Interviewer: The target is the addiction module toxin RelE from the Parcubacteria group: MSFQLFYTQQSRKDLAGFDKKQVIQILNKLEFFINQRSPLKYAKPLTGPLKGLFRFRIGDFRAIFHKNTNNKITILTILTIKQRKDLY

The starting nanobody is: EVQLVESGGGLVQPGGSLRLSCAASGFTFSDHMMSWVRQAPGKGLEWVSYIYRDGSITNYADSVKGRFTISRDNSKNTLYLQMNSLRAEDTASYYCARTSIERESYDVWGQGTLVTVSS

Backbone model:
Amino acid sequence: MSFQLFYTQQSRKDLAGFDKKQVIQILNKLEFFINQRSPLKYAKPLTGPLKGLFRFRIGDFRAIFHKNTNNKITILTILTIKQRKDLY
Amino acid sequence: EVQLVESGGGLVQPGGSLRLSCAASGFTFSDHMMSWVRQAPGKGLEWVSYIYRDGSITNYADSVKGRFTISRDNSKNTLYLQMNSLRAEDTASYYCARTSIERESYDVWGQGTLVTVSS
């Protein structure tokens, strides 16, 4: 099973709002997750209004994503990336 | 002012079809994820479906999967729910809701439109 990352326009806008060290941290950790034997072990499935979506935690950051599997390829589409402090 | 107004509900026979519409105003519709939520008489709220801002990602409750289709037309600021093969258990008030991914919640609601599936 092959895993690939796709970033929505919103998630790219979110990344543009973080400093360069934070962006590198986020991108490196997401790449680390998808290169694992079972990437979804690192994700939390969401409930309620976002049922069927998932979340990675990267230090103080959370990446909300959609999972779609097609022909042995699983695409993880990053919908938004938020920092815990931005919830206040 | 932010508003969501549903329409298209009514009385329909089992096996029939209806198309619900939700007109959005007062905000940039294309920036927001949208959902349909329903409430059967005397019951709690049941999530039906959601659609991502550009229409590229959809999801459905198991109870409606294969029968209902959510869609949106961002040029008309309108959300749709095509309901096919309707059953008595689909009888409910159907609400359009604006969904915040960031807050993991619904932050704007319409007033609902009643769908009754009865012989």
């Amino acid at each position: 099973m092959s895993f690939q990352l796709f970033y929505t326009q919103q998630s790219r806008k979110d990344l543009a709002g973080f400093d360069k060290k934070q962006v590198i941290q986020i991108l490196n950790k997401l790449e680390f997750f998808i290169n694992q034997r079972s990437p979804l072990k690192y994700a939390k499935p969401l409930t309620g209004p976002l049922k069927g979506l998932f979340r990675f935690r990267i230090g103080d950051f959370r990446a909300i994503f959609h999972k779609n599997t097609n022909n042995k390829i699983t695409i993880l589409t990053i919908l938004t990336i938020k920092q815990r402090k931005d919830l206040y | 002012e932010v508003q969501l107004v549903e329409s298209g509900g009514g009385l329909v026979q089992p096996g029939g079809s209806l198309r619900l519409s939700c007109a959005a105003s007062g905000f940039t519709f294309s920036d927001h994820m949208m959902s349909w939520v329903r409430q059967a008489p005397g019951k709690g709220l049941e999530w039906v479906s959601y659609i991502y801002r550009d229409g590229s990602i959809t999801n459905y409750a198991d109870s409606v999967k294969g029968r209902f289709t959510i869609s949106r037309d961002n040029s008309k600021n309108t959300l749709y729910l095509q309901m096919n093969s309707l059953r008595a258990e689909d009888t409910a008030s159907y609400y359009c809701a604006r969904t915040s991914i960031e807050r993991e919640s619904y932050d704007v609601w319409g007033q609902g439109t009643l769908v009754t599936v009865s012989s």

Designer: None of these binders has been made or assayed, so every structure and binding effect is a prediction.

Interviewer: The first variant is R to Q at position 53, numbering sequentially along the chain. This CDR2 arginine lies against target Q10 and hydrogen-bonds to it. Would that be a predicted gain or loss for binding?

Designer: A gain, and this becomes the parent sequence. Q53 keeps the hydrogen bond, while binder Y52 gains one to target T8 and binder E102 meets target L87. A shorter, neutral side chain may settle more easily near this lysine- and arginine-rich surface.

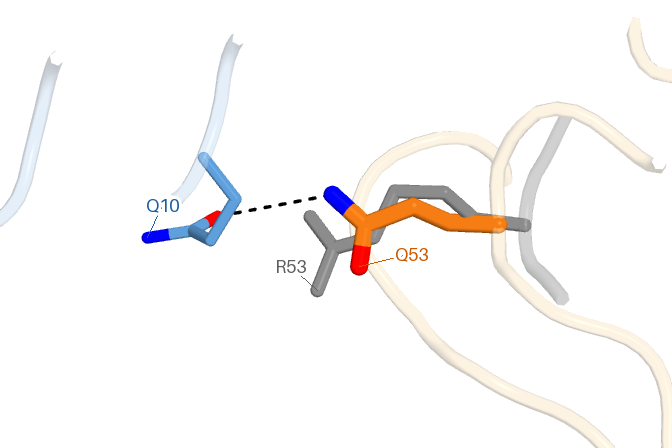
R to Q at position 53 beside target Q10, with the old side chain gray, the new one orange and target residues blue. Dashes in these pictures mark polar contacts in a single prediction; the text goes by what most predictions agree on, which may be fewer bonds.

Interviewer: Next is T to R at position 99, in CDR3, where threonine grazes target P49 and L50. Say whether it raises predicted binding.

Designer: It doesn't; it lowers it sharply, and no reliable complex emerges. A long, charged side chain probably cannot fit beside that nonpolar stretch of loop.

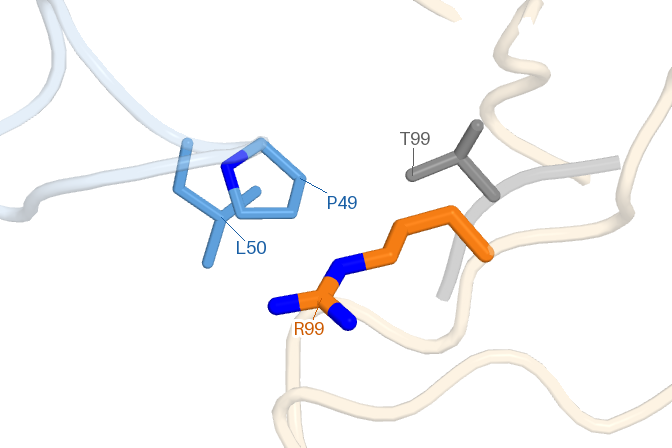
T to R at position 99, with target P49 and L50.

Interviewer: Now pair T to R at position 99 with Y to S at position 52. That CDR2 tyrosine rests against target T8 and L79, hydrogen-bonding to T8 and the L79 backbone. If I drop this variant, do I miss a better binder?

Designer: No, predicted binding falls steeply, again without a dependable placement. R99 does that alone, so serine's effect is unknown.

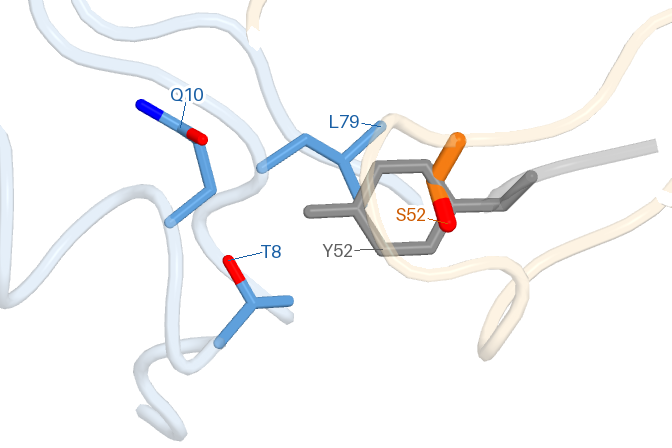
Y to S at position 52, with target T8, Q10 and L79.

Interviewer: In CDR3, E104 touches target L50 and forms a salt bridge with target R62. True or false: with E to L at position 104, predicted binding falls short of the parent sequence's.

Designer: True, it should bind less well. Leucine still touches L50 but cannot pair with arginine, so the charge likely matters.

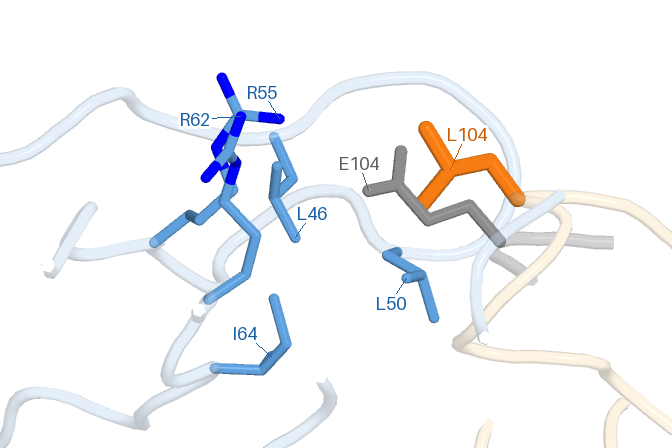
E to L at position 104, with target L50, R55 and R62 among its neighbors.

Interviewer: What is the net effect of Y to F at position 52, removing the hydroxyl from the ring beside target T8 and L79?

Designer: A net loss in predicted binding. Phenylalanine contacts target Q10 and L79, but the hydrogen bonds disappear, apparently with too little to replace them.

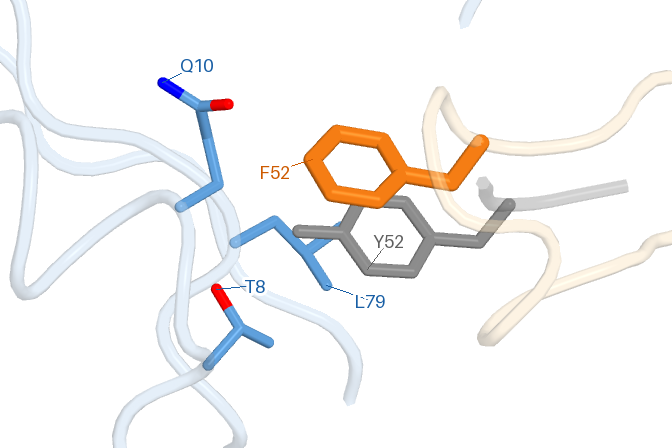
Y to F at position 52, with target T8, Q10 and L79.

Interviewer: Would Y to N at position 52, swapping that ring for a small amide, be a gain or a loss?

Designer: A predicted loss. Asparagine retains only the contact with target L79, probably being too short to bond as tyrosine does. Elsewhere, binder D31 forms a salt bridge with target K13, and binder Q53 leans on target Q10 and hydrogen-bonds to target T80, without making up the difference.

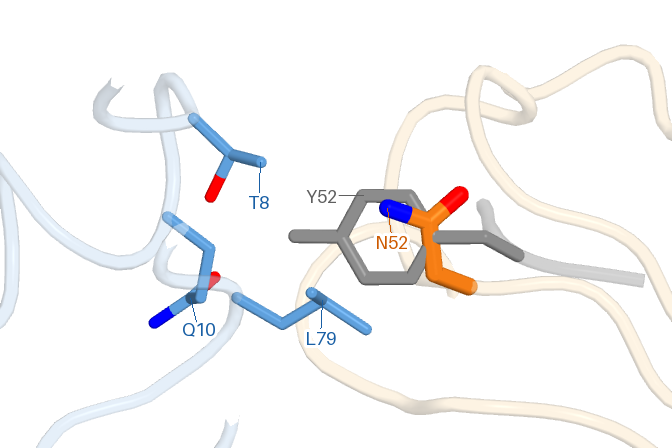
Y to N at position 52, with target T8, Q10 and L79.

Interviewer: Say whether Y to T at position 52, which offers a hydroxyl without the ring, raises binding.

Designer: It doesn't; the prediction is lower. Threonine touches just target L79, and binder D31 again pairs with target K13. A hydroxyl so near the backbone seems no substitute for tyrosine's reach and surface.

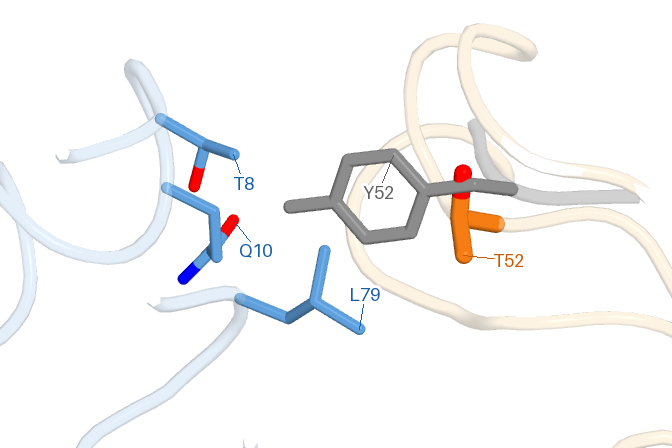
Y to T at position 52, with target T8, Q10 and L79.

Interviewer: Take H to Y at position 32 with Q to R at position 53. H32, in CDR1, has no lasting target contact, and Q53 hydrogen-bonds to target Q10. Would skipping this variant mean missing an improvement?

Designer: No, modelled binding declines. Y32 makes no lasting contact either, and R53 resumes its original contacts with Q10. That fits the earlier preference for glutamine, though Y32 may contribute.

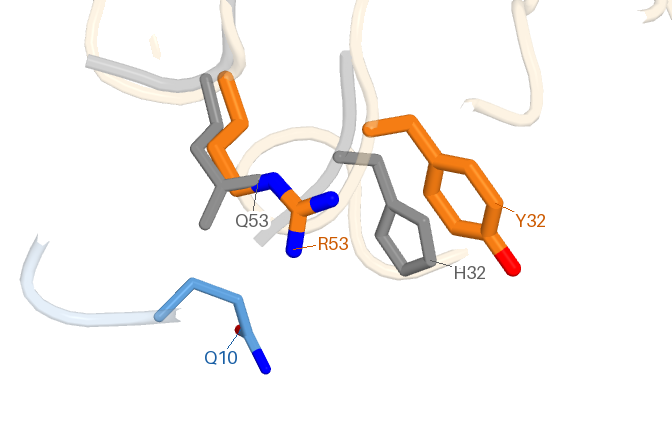
Q to R at position 53 and H to Y at position 32, with target Q10.

Interviewer: Next are Q to F at position 53, the partner of target Q10, and Y to V at position 106, whose CDR3 ring rests on target P49. True or false: this variant is expected to bind less well than the parent sequence.

Designer: True, by a wide margin. F53 touches Q10 without hydrogen-bonding, and V106 still meets P49. Binder W47 and T99 come against target P49 and L50, respectively. The lost bond, the lost ring or both could be responsible.

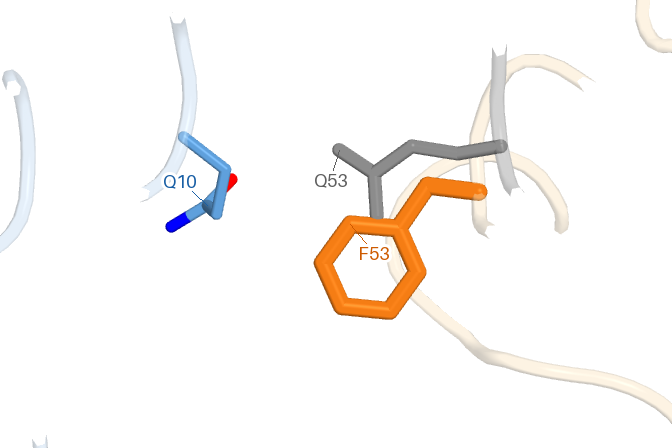
Q to F at position 53, with target Q10.

Interviewer: What is the net effect of Y to F at position 52 plus Y to L at position 106, changing the tyrosines at target T8 and L79 and at target P49?

Designer: A large predicted loss. F52 touches T8, Q10 and L79 without hydrogen bonds. L106 stays on P49, joined by binder W47 and Y50, and binder D31 pairs with target K13. F52 alone costs less, so L106 probably adds harm, perhaps because proline stacks well against an aromatic face.

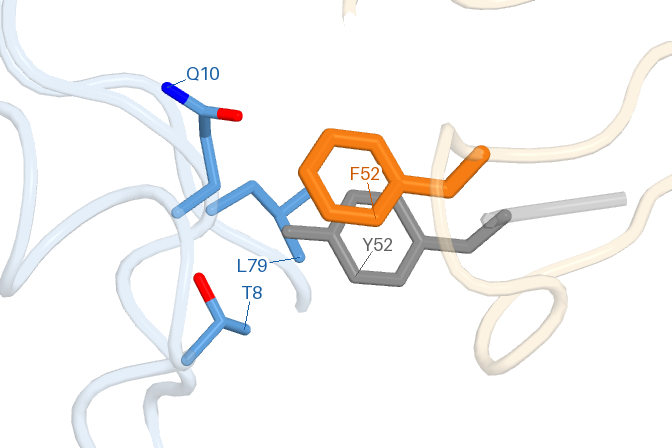
Y to F at position 52, with target T8, Q10 and L79.

Interviewer: Would Y to L at position 52, putting a branched hydrocarbon beside target T8 and L79, be a gain or a loss?

Designer: A heavy predicted loss. Leucine contacts only L79, and binder I57 loses its own hold on that residue. Hydrophobicity alone seems insufficient, and leucine's shape may disturb its neighbor.

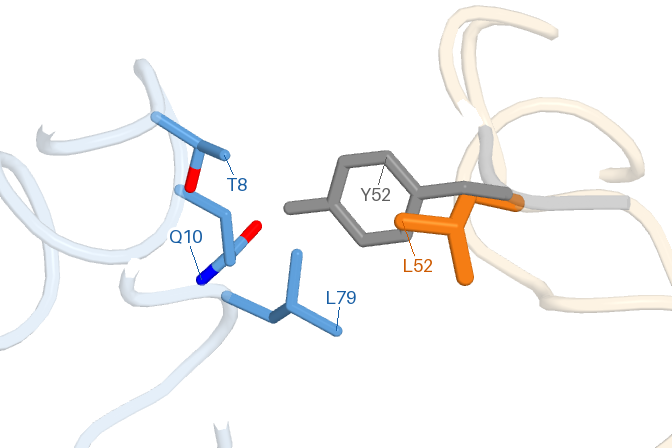
Y to L at position 52, with target T8, Q10 and L79.

Interviewer: Consider Q to H at position 53 with Y to L at position 106, the residues facing target Q10 and P49. Say whether they raise binding.

Designer: They don't; predicted binding drops greatly. H53 touches Q10 without the hydrogen bond, and L106 remains on P49. Binder W47 reaches P49, and at target L50, binder T99 gains contact while binder I101 loses it. Neither substitution is isolated, but losing Y106 again accompanies a large decline.

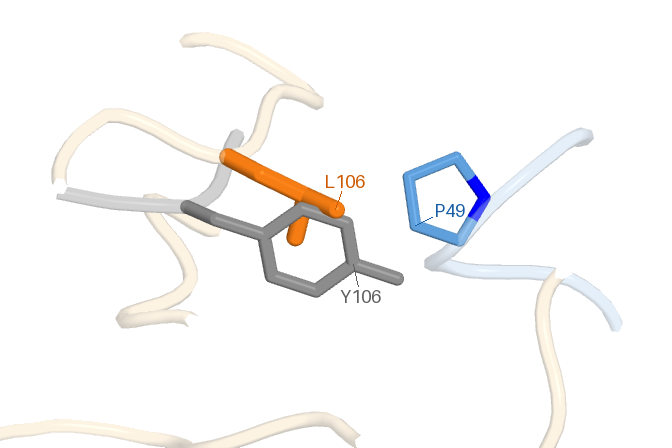
Y to L at position 106, with target P49.

Interviewer: Then comes Y to W at position 52, a larger ring beside target T8 and L79. Would leaving it out cost me a better binder?

Designer: No, it is predicted to bind about the same, so tyrosine stays. Tryptophan contacts L79 without tyrosine's hydrogen bonds, which suggests they are replaceable. Its broader surface may compensate, though the contacts don't establish that.

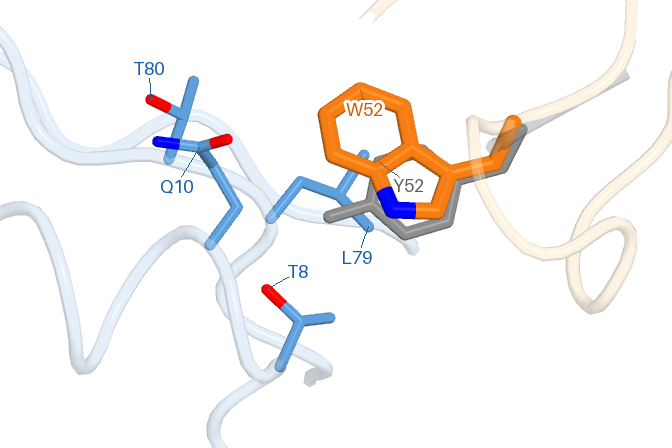
Y to W at position 52, with target T8, Q10, L79 and T80.

Interviewer: Now Q to T at position 53, at target Q10, comes with E to V at position 104, at target L50 and R62. True or false: predicted binding is weaker than the parent sequence's.

Designer: True. T53 no longer holds any target contact, and V104 keeps L50 but gives up the salt bridge. Either shortened side chain could account for the decline.

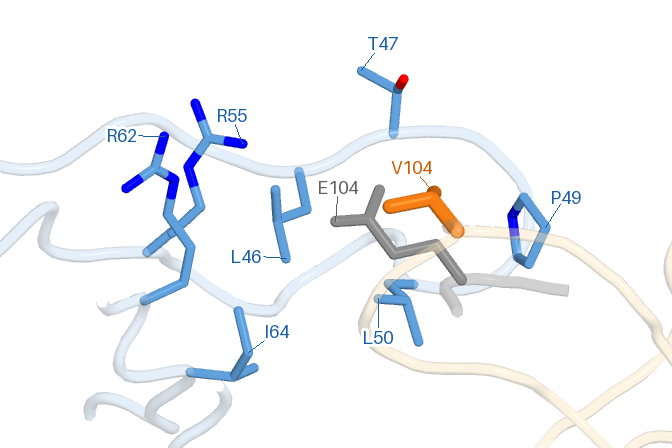
E to V at position 104, with target L50, R55 and R62 among its neighbors.

Interviewer: What is the net effect of Y to R at position 52, placing a positive charge by target T8 and L79?

Designer: A severe predicted loss, with no trustworthy binding arrangement to inspect. A flexible, charged chain plausibly suits L79 poorly compared with a large ring.

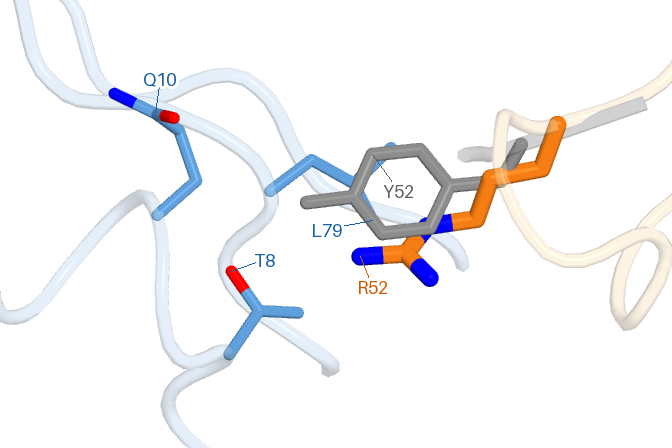
Y to R at position 52, with target T8, Q10 and L79.

Interviewer: In CDR2, I57 lies against target H66 and L79. Would I to A at position 57 be a gain or a loss?

Designer: A major predicted loss. Alanine still touches H66 but no longer reaches L79. Isoleucine's bulk probably fills space against these strands that a methyl group leaves empty.

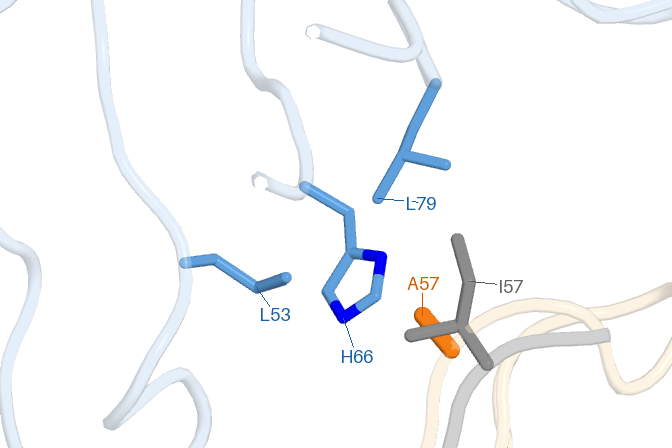
I to A at position 57, with target L53, H66 and L79.

Interviewer: In CDR3, take I to F at position 101 and E to Q at position 102. I101 contacts target L50, I64 and T80, and E102 contacts target K82 and L87. Say whether the pair raises binding.

Designer: It does in the prediction, making this the new parent sequence. F101 keeps those contacts and adds target L79, Q102 only brushes target K82 and Q83, and binder D31 pairs with target K13. The ring may fill the hydrophobic patch better, but neither substitution can be credited alone.

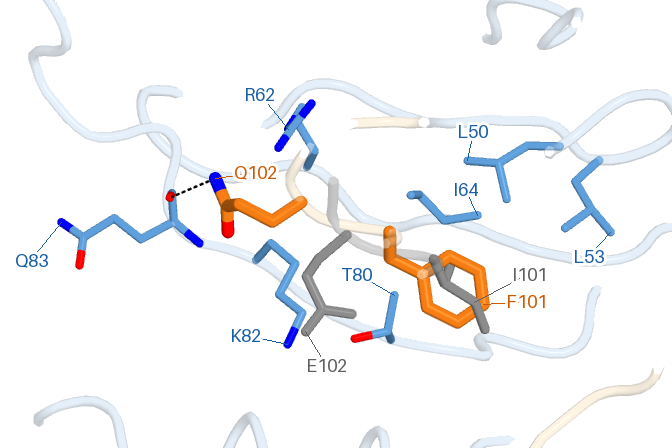
I to F at position 101 and E to Q at position 102, with target L50, I64, T80, K82 and Q83 among their neighbors.

Interviewer: On that sequence, combine Y to F at position 52, at target T8 and L79, with N to E at position 59. N59, in CDR2, hydrogen-bonds to the backbone of target K51. Would dropping this variant mean missing a better binder?

Designer: No, expected binding is much weaker. F52 touches target T8, Q10 and L79 without hydrogen bonds, while E59 bonds to target H66 instead of K51. Losing that backbone anchor may compound phenylalanine's cost, although F52 alone was judged on an earlier parent sequence.

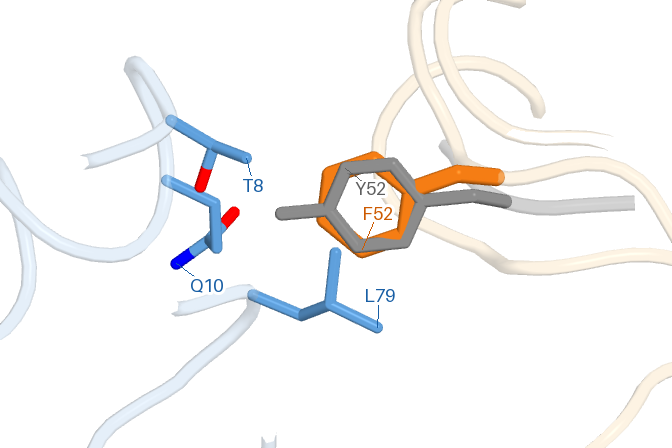
Y to F at position 52, with target T8, Q10 and L79.

Interviewer: Binder Y50, in CDR2, lies against target L50, K51 and L53 and hydrogen-bonds to the K51 backbone. True or false: with Y to W at position 50, predicted binding trails the parent sequence's.

Designer: False; it should bind better, and the substitution is kept. W50 preserves the backbone bond and the L53 contact. Binder W47, in the framework, now rests against K51, while binder D31's salt bridge with target K13 disappears. The larger ring may seat this loop more snugly, but the contacts don't clearly explain the gain.

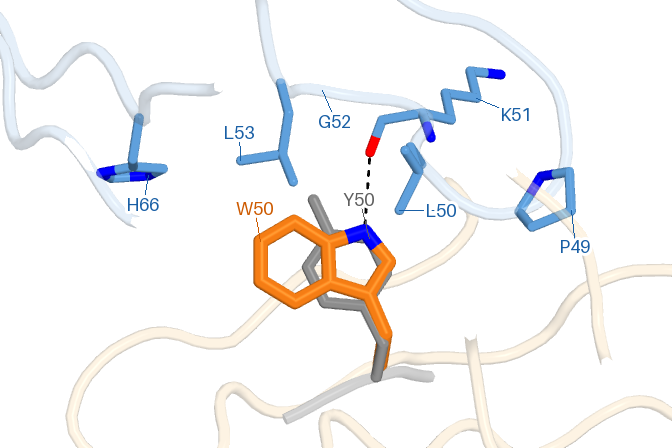
Y to W at position 50, with target L50, K51 and L53 among its neighbors.

Interviewer: Which design is best overall?

Designer: That last variant, predicted to bind far better than the start. It carries W50, Q53, F101 and Q102: EVQLVESGGGLVQPGGSLRLSCAASGFTFSDHMMSWVRQAPGKGLEWVSWIYQDGSITNYADSVKGRFTISRDNSKNTLYLQMNSLRAEDTASYYCARTSFQRESYDVWGQGTLVTVSS

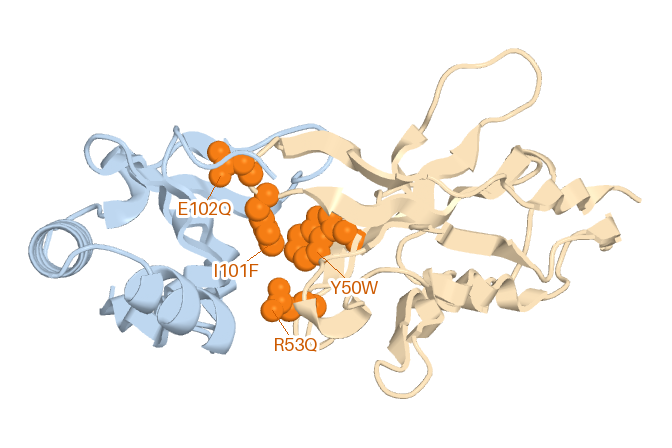
The final complex, target pale blue and binder pale orange, with side chains that differ from the start as orange spheres.

Interviewer: So what does this target want from a binder?

Designer: The predictions favor large nonpolar surfaces flanked by well-placed polar groups. Binder F101, adopted together with Q102, covers target L50, I64, L79 and T80. Position 52 needs a big aromatic, tyrosine or tryptophan, against target L79. Position 57 prefers isoleucine to alanine beside target H66, and Y106 seems to suit target P49, though it is only ever changed alongside other residues.

Among polar contacts, they favor binder W50 and N59 bonding to the target K51 backbone, neutral Q53 at target Q10, and acidic E104, which pairs with target R55 and R62 in the final model. They disfavor arginine at binder positions 52, 53 and 99, smaller side chains at 52, 57 and probably 106, and trading the charge at 104 for a hydrocarbon.